# Mutating a helical minibinder against a RiboL-PSP-HEPN domain protein

The starting design is a 64-residue minibinder that lays two helices against a mostly helical surface of its target, a RiboL-PSP-HEPN domain-containing protein from Gammaproteobacteria.

Target sequence: MGYDLYDAQYDQYMDEMYSNIEEELREELYEEHRDQAIEEFIFERMQSYYRQKPDLAENAIKFLRKSKALLEVDPTVSLIYAAISTEVLIKSVLLKPIVYGMVHNEYAAEMISSGLLKQSGIDRFKDLVFDVIDENVDLGCSINEYKRQQSSETLWRERDNIQRLRNKIMHAANECSSEDAQQAIDITVEFVSIIVAVIRNFSLDLSSEGLVIDYVDPNQQSLF

Starting binder: MDIDVLIYVINETIKAIEYLTKKLIESIEKGDSPEEVKYRKRLRYKISLYTKLLKPLLEVYEDM

The predicted pose of the binder on its target:
């Protein structure tokens, strides 16, 4: 690492005055390295995370497919799968990369992001998620104000309603209508579209199976 | 969650906000070239993100 290199270069000094200068230089380089990391674009670190974890959306897409397949047969289970898919999308495909982009210690970033998943901390961090979506996707308005076509409520409010309905189903053995399940699917599809747009702003893409791949301009691809 | 890791991240987030604010002030002193205006927009965005990370981390700490 960088500090190991500088340690090796300066260990040869025997003069006490020069040894003090070496220690001051080592401290300045350490601070500059940390400051440089803070100035690094959160974008580049998020892009790196997507490349390191190309399968991070696979489970969410699988749950969405199961939800669609169950819509007519078991709307209650269909809704549950769609609600799970939405939570996994936001937590694993947005929040984890954001935390990794902002928390430079990889161990600490993993510990914090894991805690978010266990504690269902999406609502605690929603303003952070909103800012990152708004910076990377042009919806014509803030994600907090965004409505699906023909909806009287914002997408985020619709998500809240579906999550509350899922909780009632899980705690009280309630059932839902096929209309509720269809709404949950439509909300999840909308979040997939937003997530794809975010990923494309990092010059990446999401395959139909939910794998992160490199974005290739169709015109560029035709030359090769 | 390990409380020592949480305290570490809270401290690093505060340091990030402090550093970025210092850089914002330095940029303001350099004037309003198109490059400096764009740079300040990026700095303000990062400050906003770290502030929005800090608040919920402090709430999590208070709940522990």
């Amino acid at each position: 690492m960088g500090y190991d290199l500088y340690d090796a270069q300066y260990d040869q000094y025997m003069d006490e005055m020069y040894s003090n200068i070496e220690e001051e230089l080592r401290e300045e380089l350490y601070e500059e390295h940390r400051d440089q990391a803070i100035e690094e674009f959160i974008f580049e670190r998020m892009q790196s995370y997507y490349r390191q974890k190309p399968d991070l959306a696979e489970n969410a897409i699988k749950f969405l497919r199961k939800s669609k397949a169950l819509l007519e047969v078991d709307p209650t289970v269909s809704l549950i799968y769609a609600a799970i898919s939405t939570e996994v999308l936001i937590k694993s495909v947005l929040l984890k990369p954001i935390v990794y982009g902002m928390v430079h210690n990889e161990y600490a970033a993993e510990m914090i992001s894991s805690g978010l998943l266990k504690q269902s901390g999406i609502d605690r961090f929603k303003d952070l998620v909103f800012d990152v979506i708004d910076e990377n996707v042009d919806l014509g308005c803030s994600i907090n104000e965004y409505k699906r076509q023909q909806s009287s409520e914002t997408l985020w409010r619709e998500r809240d309603n579906i999550q509350r309905l899922r909780n009632k189903i899980m705690h009280a053995a309630n059932e839902c209508s096929s209309e509720d399940a269809q709404q949950a699917i439509d909300i999840t599809v909308e979040f997939v579209s937003i997530i794809v747009a975010v990923i494309r702003n990092f010059s990446l893409d999401l395959s139909s199976e939910g794998l992160v791949i490199d974005y290739v301009d169709p015109n560029q691809q035709s030359l090769f | 969650m390990d409380i020592d890791v949480l305290i570490y991240v809270i401290n690093e987030t505060i340091k990030a906000i402090e550093y970025l604010t210092k850089k914002l002030i330095e940029s303001i002193e350099k004037g309003d070239s198109p490059e400096e205006v764009k740079y300040r927009k990026r700095l303000r965005y990062k400050i906003s993100l770290y502030t929005k990370l800090l608040k919920p981390l402090l709430e999590v700490y208070e709940d522990m």

The binder's first helix runs from target Ile112 and Ala108 across to Ile38 and Glu39. Its second helix covers target Met102, Phe125 and Leu128, with salt bridges to nearby Arg124 and Asp131.

All structures and binding outcomes here are computed, and none has been tested by experiment. Each round mutates the baseline, meaning the best binder so far.

## Round 1: Tyr45→Asp and Lys46→Tyr

Would you expect Tyr45→Asp with Lys46→Tyr to loosen the binder's hold?

Prediction: Yes, the modelled hold loosens greatly. In the baseline, binder Tyr45 rests on target Asp131 and Glu135, while Lys46 hydrogen-bonds to the backbone of target Glu39 and Glu40. The variant cannot be placed reliably. Aspartate may be repelled by its acidic neighbours, but either mutation could be responsible.

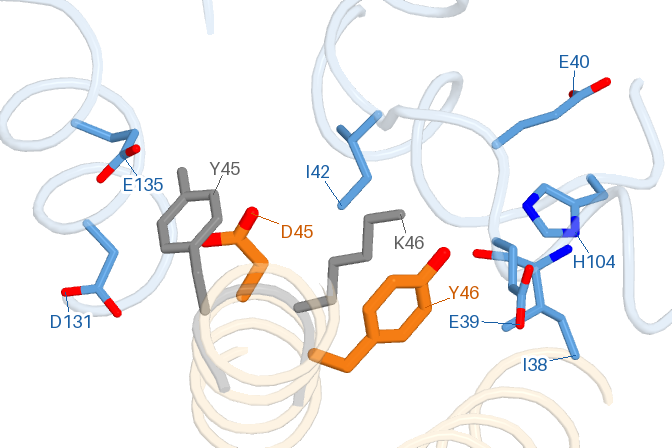
Tyr45→Asp and Lys46→Tyr on the baseline pose, with old side chains gray, new ones orange and target residues, including Glu39, Glu40, Asp131 and Glu135, blue. These views use one predicted model apiece and draw its polar contacts as dashes; some don't hold up in repeat predictions, and the text doesn't count them.

## Round 2: Ser48→Ala

Can I make Ser48→Ala without worrying about losing binding?

Prediction: Yes, binding is expected to hold steady. Alanine gives up serine's hydrogen bond to target Asp131 and makes no lasting contact of its own, so that bond appears dispensable. With no gain, the baseline keeps serine.

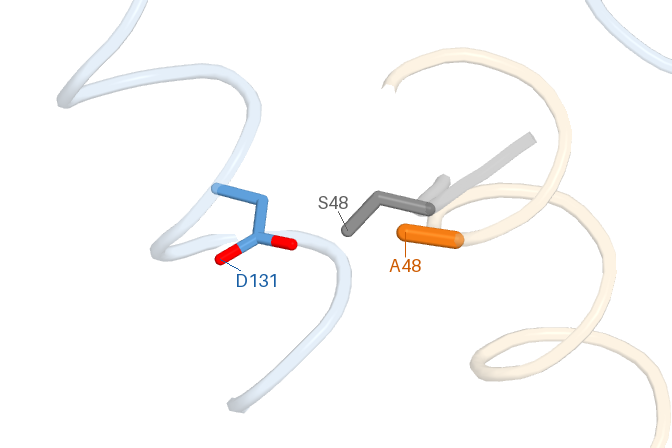
Ser48→Ala beside target Asp131.

## Round 3: Pro56→Asp

Pro56→Asp: good idea or bad idea for binding?

Prediction: Bad idea; computed binding drops sharply. The proline, in the second helix, sits against target Arg124 and Phe125. Aspartate could in principle pair with the arginine, yet no convincing complex forms. A charge beside the phenylalanine ring may be costly.

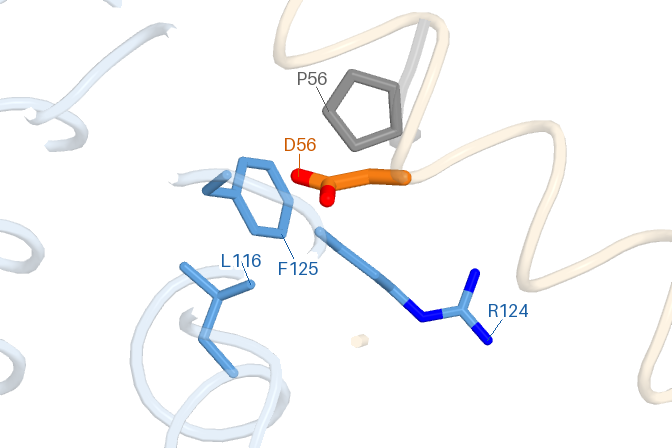
Pro56→Asp overlaid on the baseline pose, near target Leu116, Arg124 and Phe125.

## Round 4: Tyr39→Leu and Lys46→Arg

Is the variant with Tyr39→Leu and Lys46→Arg worse at binding than the baseline?

Prediction: Yes, it is predicted to be far worse. Binder Tyr39 only grazes target Glu39, whereas Lys46 bonds to the target's backbone. The variant has no dependable placement. The original contacts make position 46 the likelier cause, though this round cannot separate the two.

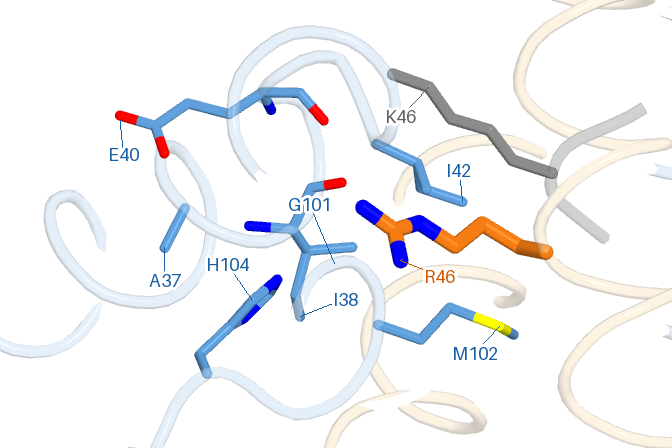
Lys46→Arg on the baseline pose, near target Ile38, Glu40 and Ile42.

## Round 5: Leu57→Met

Would you expect Leu57→Met to weaken the grip on the target?

Prediction: Yes, the modelled grip is much weaker. Binder Leu57, late in the second helix, touches target Ile112. Methionine is also hydrophobic, but leaves the binding arrangement uncertain. Leucine's branched shape may fit better than a longer, more flexible chain.

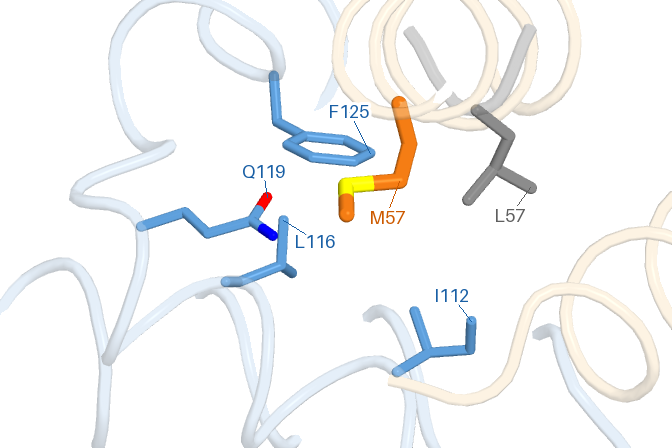
Leu57→Met on the baseline pose, near target Ile112, Leu116 and Phe125.

## Round 6: Glu12→Arg and Leu49→Lys

Can I combine Glu12→Arg and Leu49→Lys without losing binding?

Prediction: No, binding is expected to drop. Binder Leu49 nestles among target Ile42, Met102, Leu128 and Asp131. Lysine gains salt bridges to target Asp131 and Glu135 but leaves Ile42 and Leu128, plausibly a poor trade. Position 12 only brushes the target before and after. The binder also shifts, and its Ala16 parts from target Ile38.

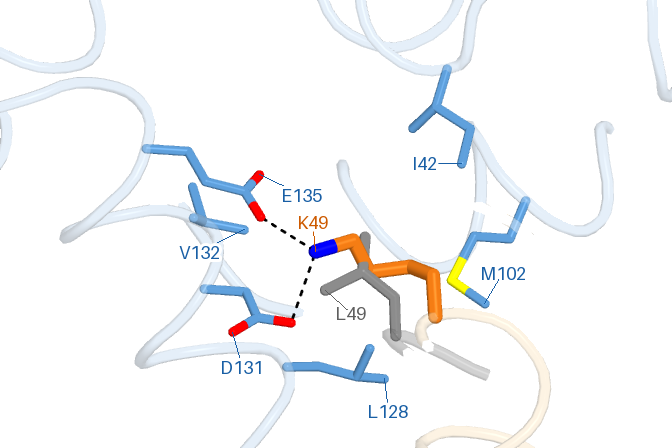
Leu49→Lys among target Met102, Leu128, Asp131 and Glu135.

## Round 7: Tyr50→Arg

Is Tyr50→Arg a good or a bad idea for binding?

Prediction: A bad idea, with a large fall in predicted binding. Binder Tyr50 lies against target Met102 and hydrogen-bonds to its backbone. With arginine the binder docks differently, the new side chain forming salt bridges to target Asp74 and Glu175. The tyrosine probably helps anchor the original arrangement.

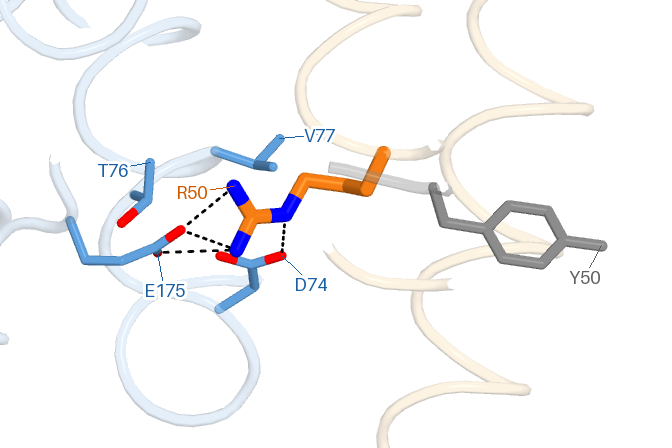
Tyr50→Arg near target Asp74, Thr76, Val77 and Glu175, with the old binder laid onto the new pose.

## Round 8: Val9→Leu and Leu49→Lys

Does Val9→Leu with Leu49→Lys bind worse than the baseline?

Prediction: Yes, far worse in the model. In the first helix, Val9 touches target Val103 and Ile112; leucine keeps Ile112 but exchanges Val103 for Ala108 and Met111. Binder Lys49 again trades hydrophobic packing for salt bridges. Both lysine variants fall behind, which casts suspicion on that mutation without isolating it.

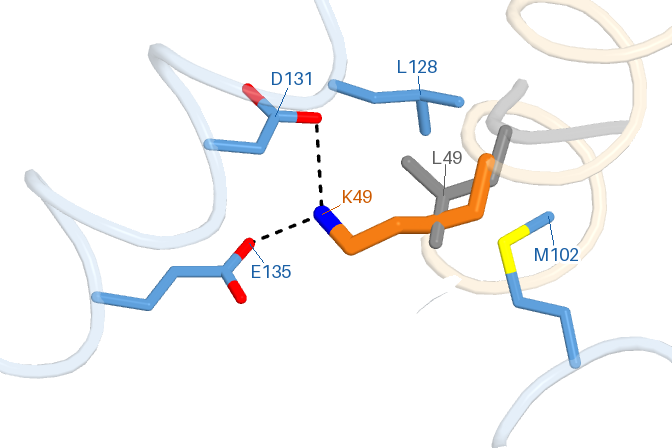
Leu49→Lys near target Met102, Leu128, Asp131 and Glu135, with the old binder laid onto the new pose.

## Round 9: Val60→His

Would you expect Val60→His to loosen the hold?

Prediction: Yes, the computed hold is far looser. Val60, near the binder's C-terminus, leans on target Arg124. The histidine variant finds no clear seat on the target, perhaps because a larger, polar ring fits poorly against the arginine.

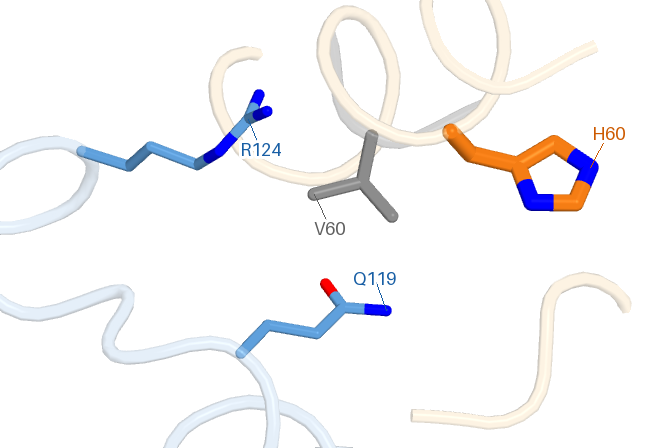
Val60→His on the baseline pose, beside target Gln119 and Arg124.

## Round 10: Lys46→Arg

Can I make Lys46→Arg alone without risking binding?

Prediction: No, predicted binding falls steeply. Lysine donates hydrogen bonds to the backbone of target Glu39 and Glu40. Arginine keeps the charge but gives no trustworthy complex, suggesting that the size and geometry of lysine's tip matter. This mutation alone could account for round 4.

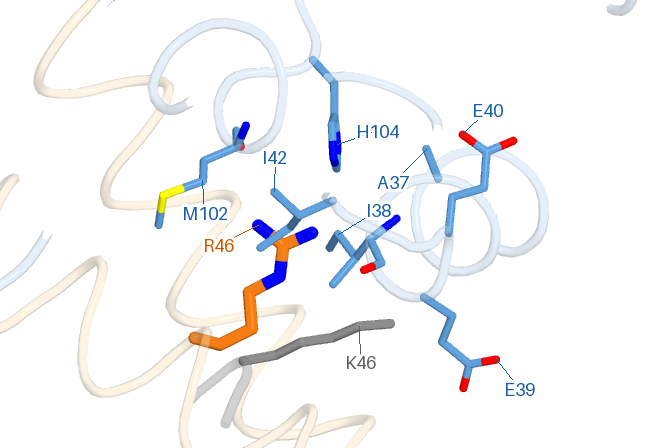
Lys46→Arg on the baseline pose, near target Glu39, Glu40 and Ile42.

## Round 11: Tyr45→Phe

Tyr45→Phe: good or bad for binding?

Prediction: Bad on this baseline; modelled binding drops heavily. The mutation removes only the hydroxyl from the ring lying on target Asp131 and Glu135, yet the binder can no longer be positioned with confidence. The contacts do not explain so large an effect.

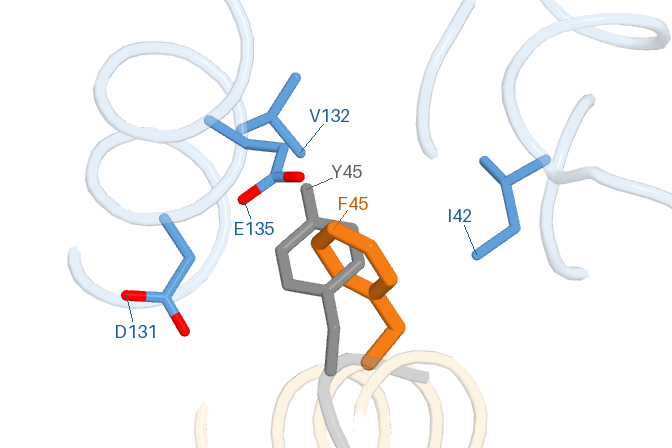
Tyr45→Phe on the baseline pose, near target Asp131, Val132 and Glu135.

## Round 12: Lys23→Arg

Is the Lys23→Arg variant worse at binding than the baseline?

Prediction: No, they are predicted to be comparable. Lys23, in the first helix, hardly reaches target Glu39, while arginine forms a salt bridge with it. Competition from water may leave that pairing worth little. The mutation is not kept.

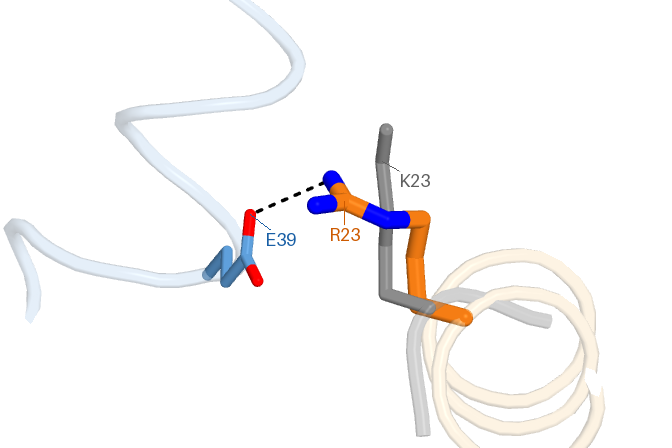
Lys23→Arg beside target Glu39.

## Round 13: Ala16→Gly and Leu57→Gly

Would you expect Ala16→Gly with Leu57→Gly to loosen the hold?

Prediction: Yes, the predicted hold weakens severely. Binder Ala16 meets target Ile38, and Leu57 meets target Ile112. Without these side chains, no reliable docking emerges. Lost packing and floppier helices are both plausible causes, at either position.

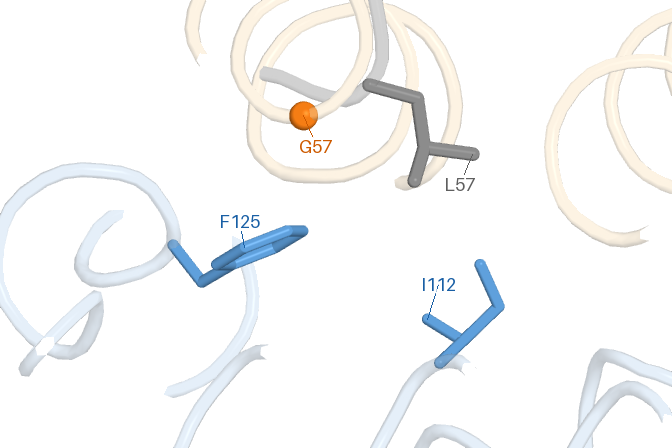
Leu57→Gly on the baseline pose, near target Ile112 and Phe125.

## Round 14: Tyr19→Arg and Lys46→Tyr

Can I order Tyr19→Arg with Lys46→Tyr without worrying about binding?

Prediction: No, a large loss is expected. Binder Tyr19 covers target Asp35, Ile38 and Glu39, hydrogen-bonding to the last. Arginine might seem suited to those acids, but the variant's placement is unresolved. Losing the backbone bonds made by binder Lys46 could be enough, so the effect of Arg19 remains unknown.

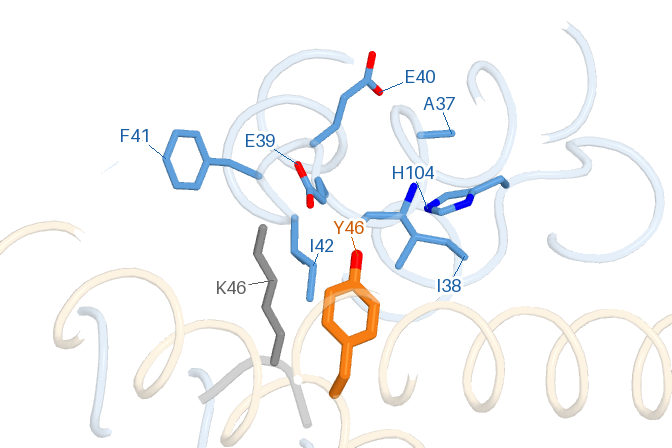
Lys46→Tyr on the baseline pose, near target Glu39, Glu40 and Phe41.

## Round 15: Pro56→Gly

Pro56→Gly: good idea or bad idea for binding?

Prediction: Good idea; predicted affinity rises. Glycine only skims target Arg124 and Phe125, where proline presses on both, but binder Leu57 and Val60 now reach Phe125. Binder Lys46 lets go of target Phe41. Removing the rigid proline may let the helix settle, without the bulk and charge that aspartate brings in round 3. This variant becomes the baseline.

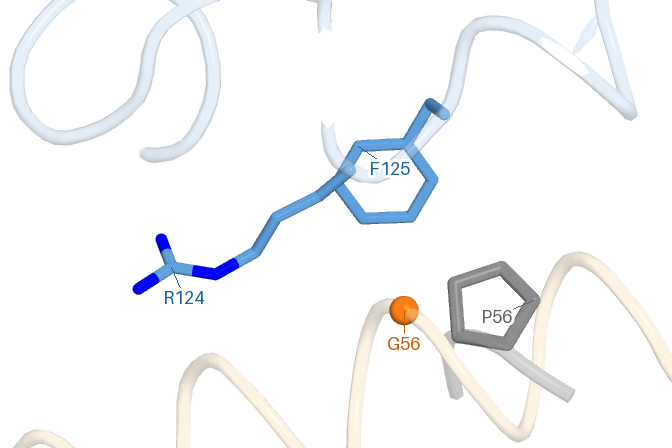
Pro56→Gly beside target Arg124 and Phe125.

## Round 16: Glu59→Asp

Is the Glu59→Asp variant worse at binding than the baseline?

Prediction: No, computed binding is about the same. Binder Glu59 rests against target Arg124 in this baseline, and the shorter aspartate does likewise with the same charge. Glutamate stays.

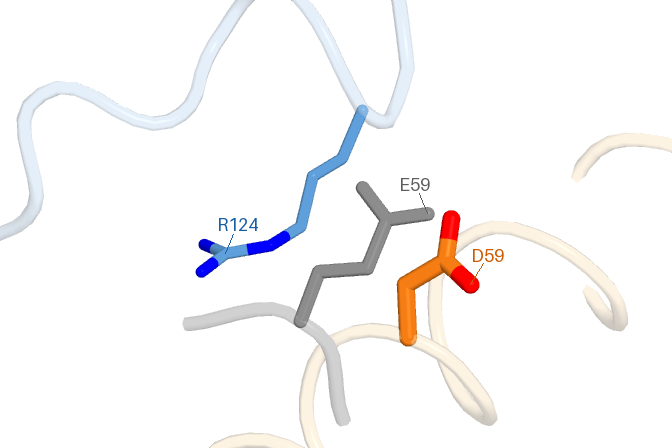
Glu59→Asp beside target Arg124.

## Round 17: Tyr8→Glu and Leu53→Ile

Would you expect Tyr8→Glu with Leu53→Ile to weaken the grip?

Prediction: Yes, the modelled grip is far weaker. Binder Tyr8 lies on target Asn105 and Ala108, while glutamate finds no stable partner. Binder Leu53 spans target Met102, Phe125 and Leu128; isoleucine, branching closer to the backbone, retains only Met102. Both helices lose contacts, so neither mutation can be singled out.

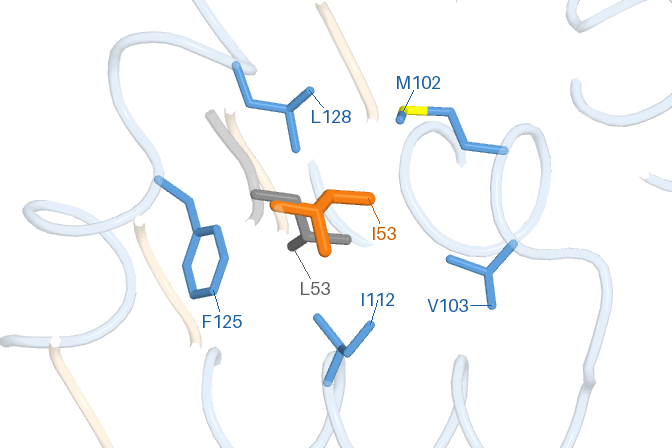
Leu53→Ile among target Met102, Phe125 and Leu128.

## Round 18: Tyr19→Phe and Tyr45→Phe

Can I pair Tyr19→Phe with Tyr45→Phe without losing binding?

Prediction: Yes, binding is expected to improve. In the Gly56 baseline, binder Tyr19 has no persistent contact, whereas phenylalanine settles onto target Asp35, Ile38 and Glu39. Position 45 gives up a hydrogen bond to the backbone of target Asp131, but its ring now lies against Phe43 and Asp131 as well as Glu135.

Compare round 11, where Tyr45→Phe alone fares badly. Its effect seems to depend on Gly56, Phe19 or both, and the gain here belongs to the pair. Both mutations are kept.

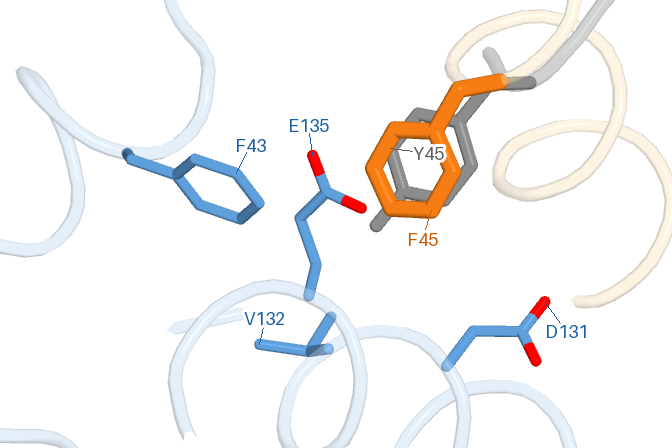
Tyr45→Phe among target Phe43, Asp131, Val132 and Glu135.

## The resulting design

The best design is the round 18 variant, which carries Tyr19→Phe, Tyr45→Phe and Pro56→Gly. Its predicted binding is far better than the starting design's, and its interface is modelled with confidence.

Final binder: MDIDVLIYVINETIKAIEFLTKKLIESIEKGDSPEEVKYRKRLRFKISLYTKLLKGLLEVYEDM

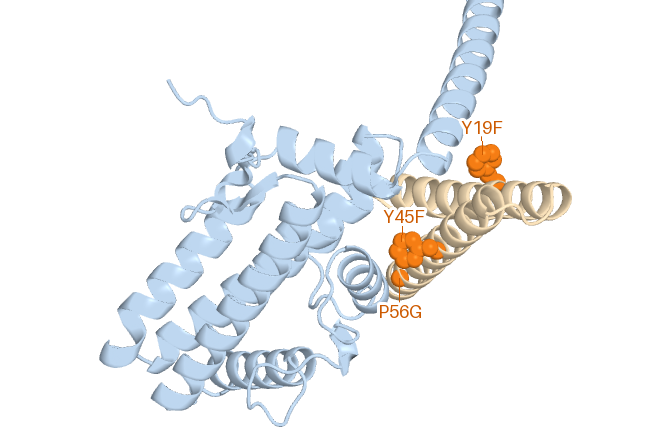
The whole final complex, with the target pale blue, the binder pale orange and the side chains that differ from the start as orange spheres.

## What this target wants from a binder

The predictions favor a hydrophobic core on the binder's second helix: Leu49 and Leu53 against target Met102 and Leu128, with Leu57 and Val60 against target Phe125. At position 56, glycine does better than proline, and aspartate much worse.

They also favor binder Lys46 and Tyr50, which hydrogen-bond to the target's backbone at Glu39 and Met102 respectively. With Gly56 present, phenylalanines at 19 and 45 together suit the surfaces around target Ile38 and Phe43. Binder Tyr8, Val9 and Ala16 supply first-helix packing, though none is tested alone.

Modest changes at binder positions 23, 48 and 59 make little predicted difference. The results argue against putting charge into the core, trading packing for salt bridges, or assuming that similar side chains are interchangeable, as Lys46→Arg and Leu57→Met illustrate.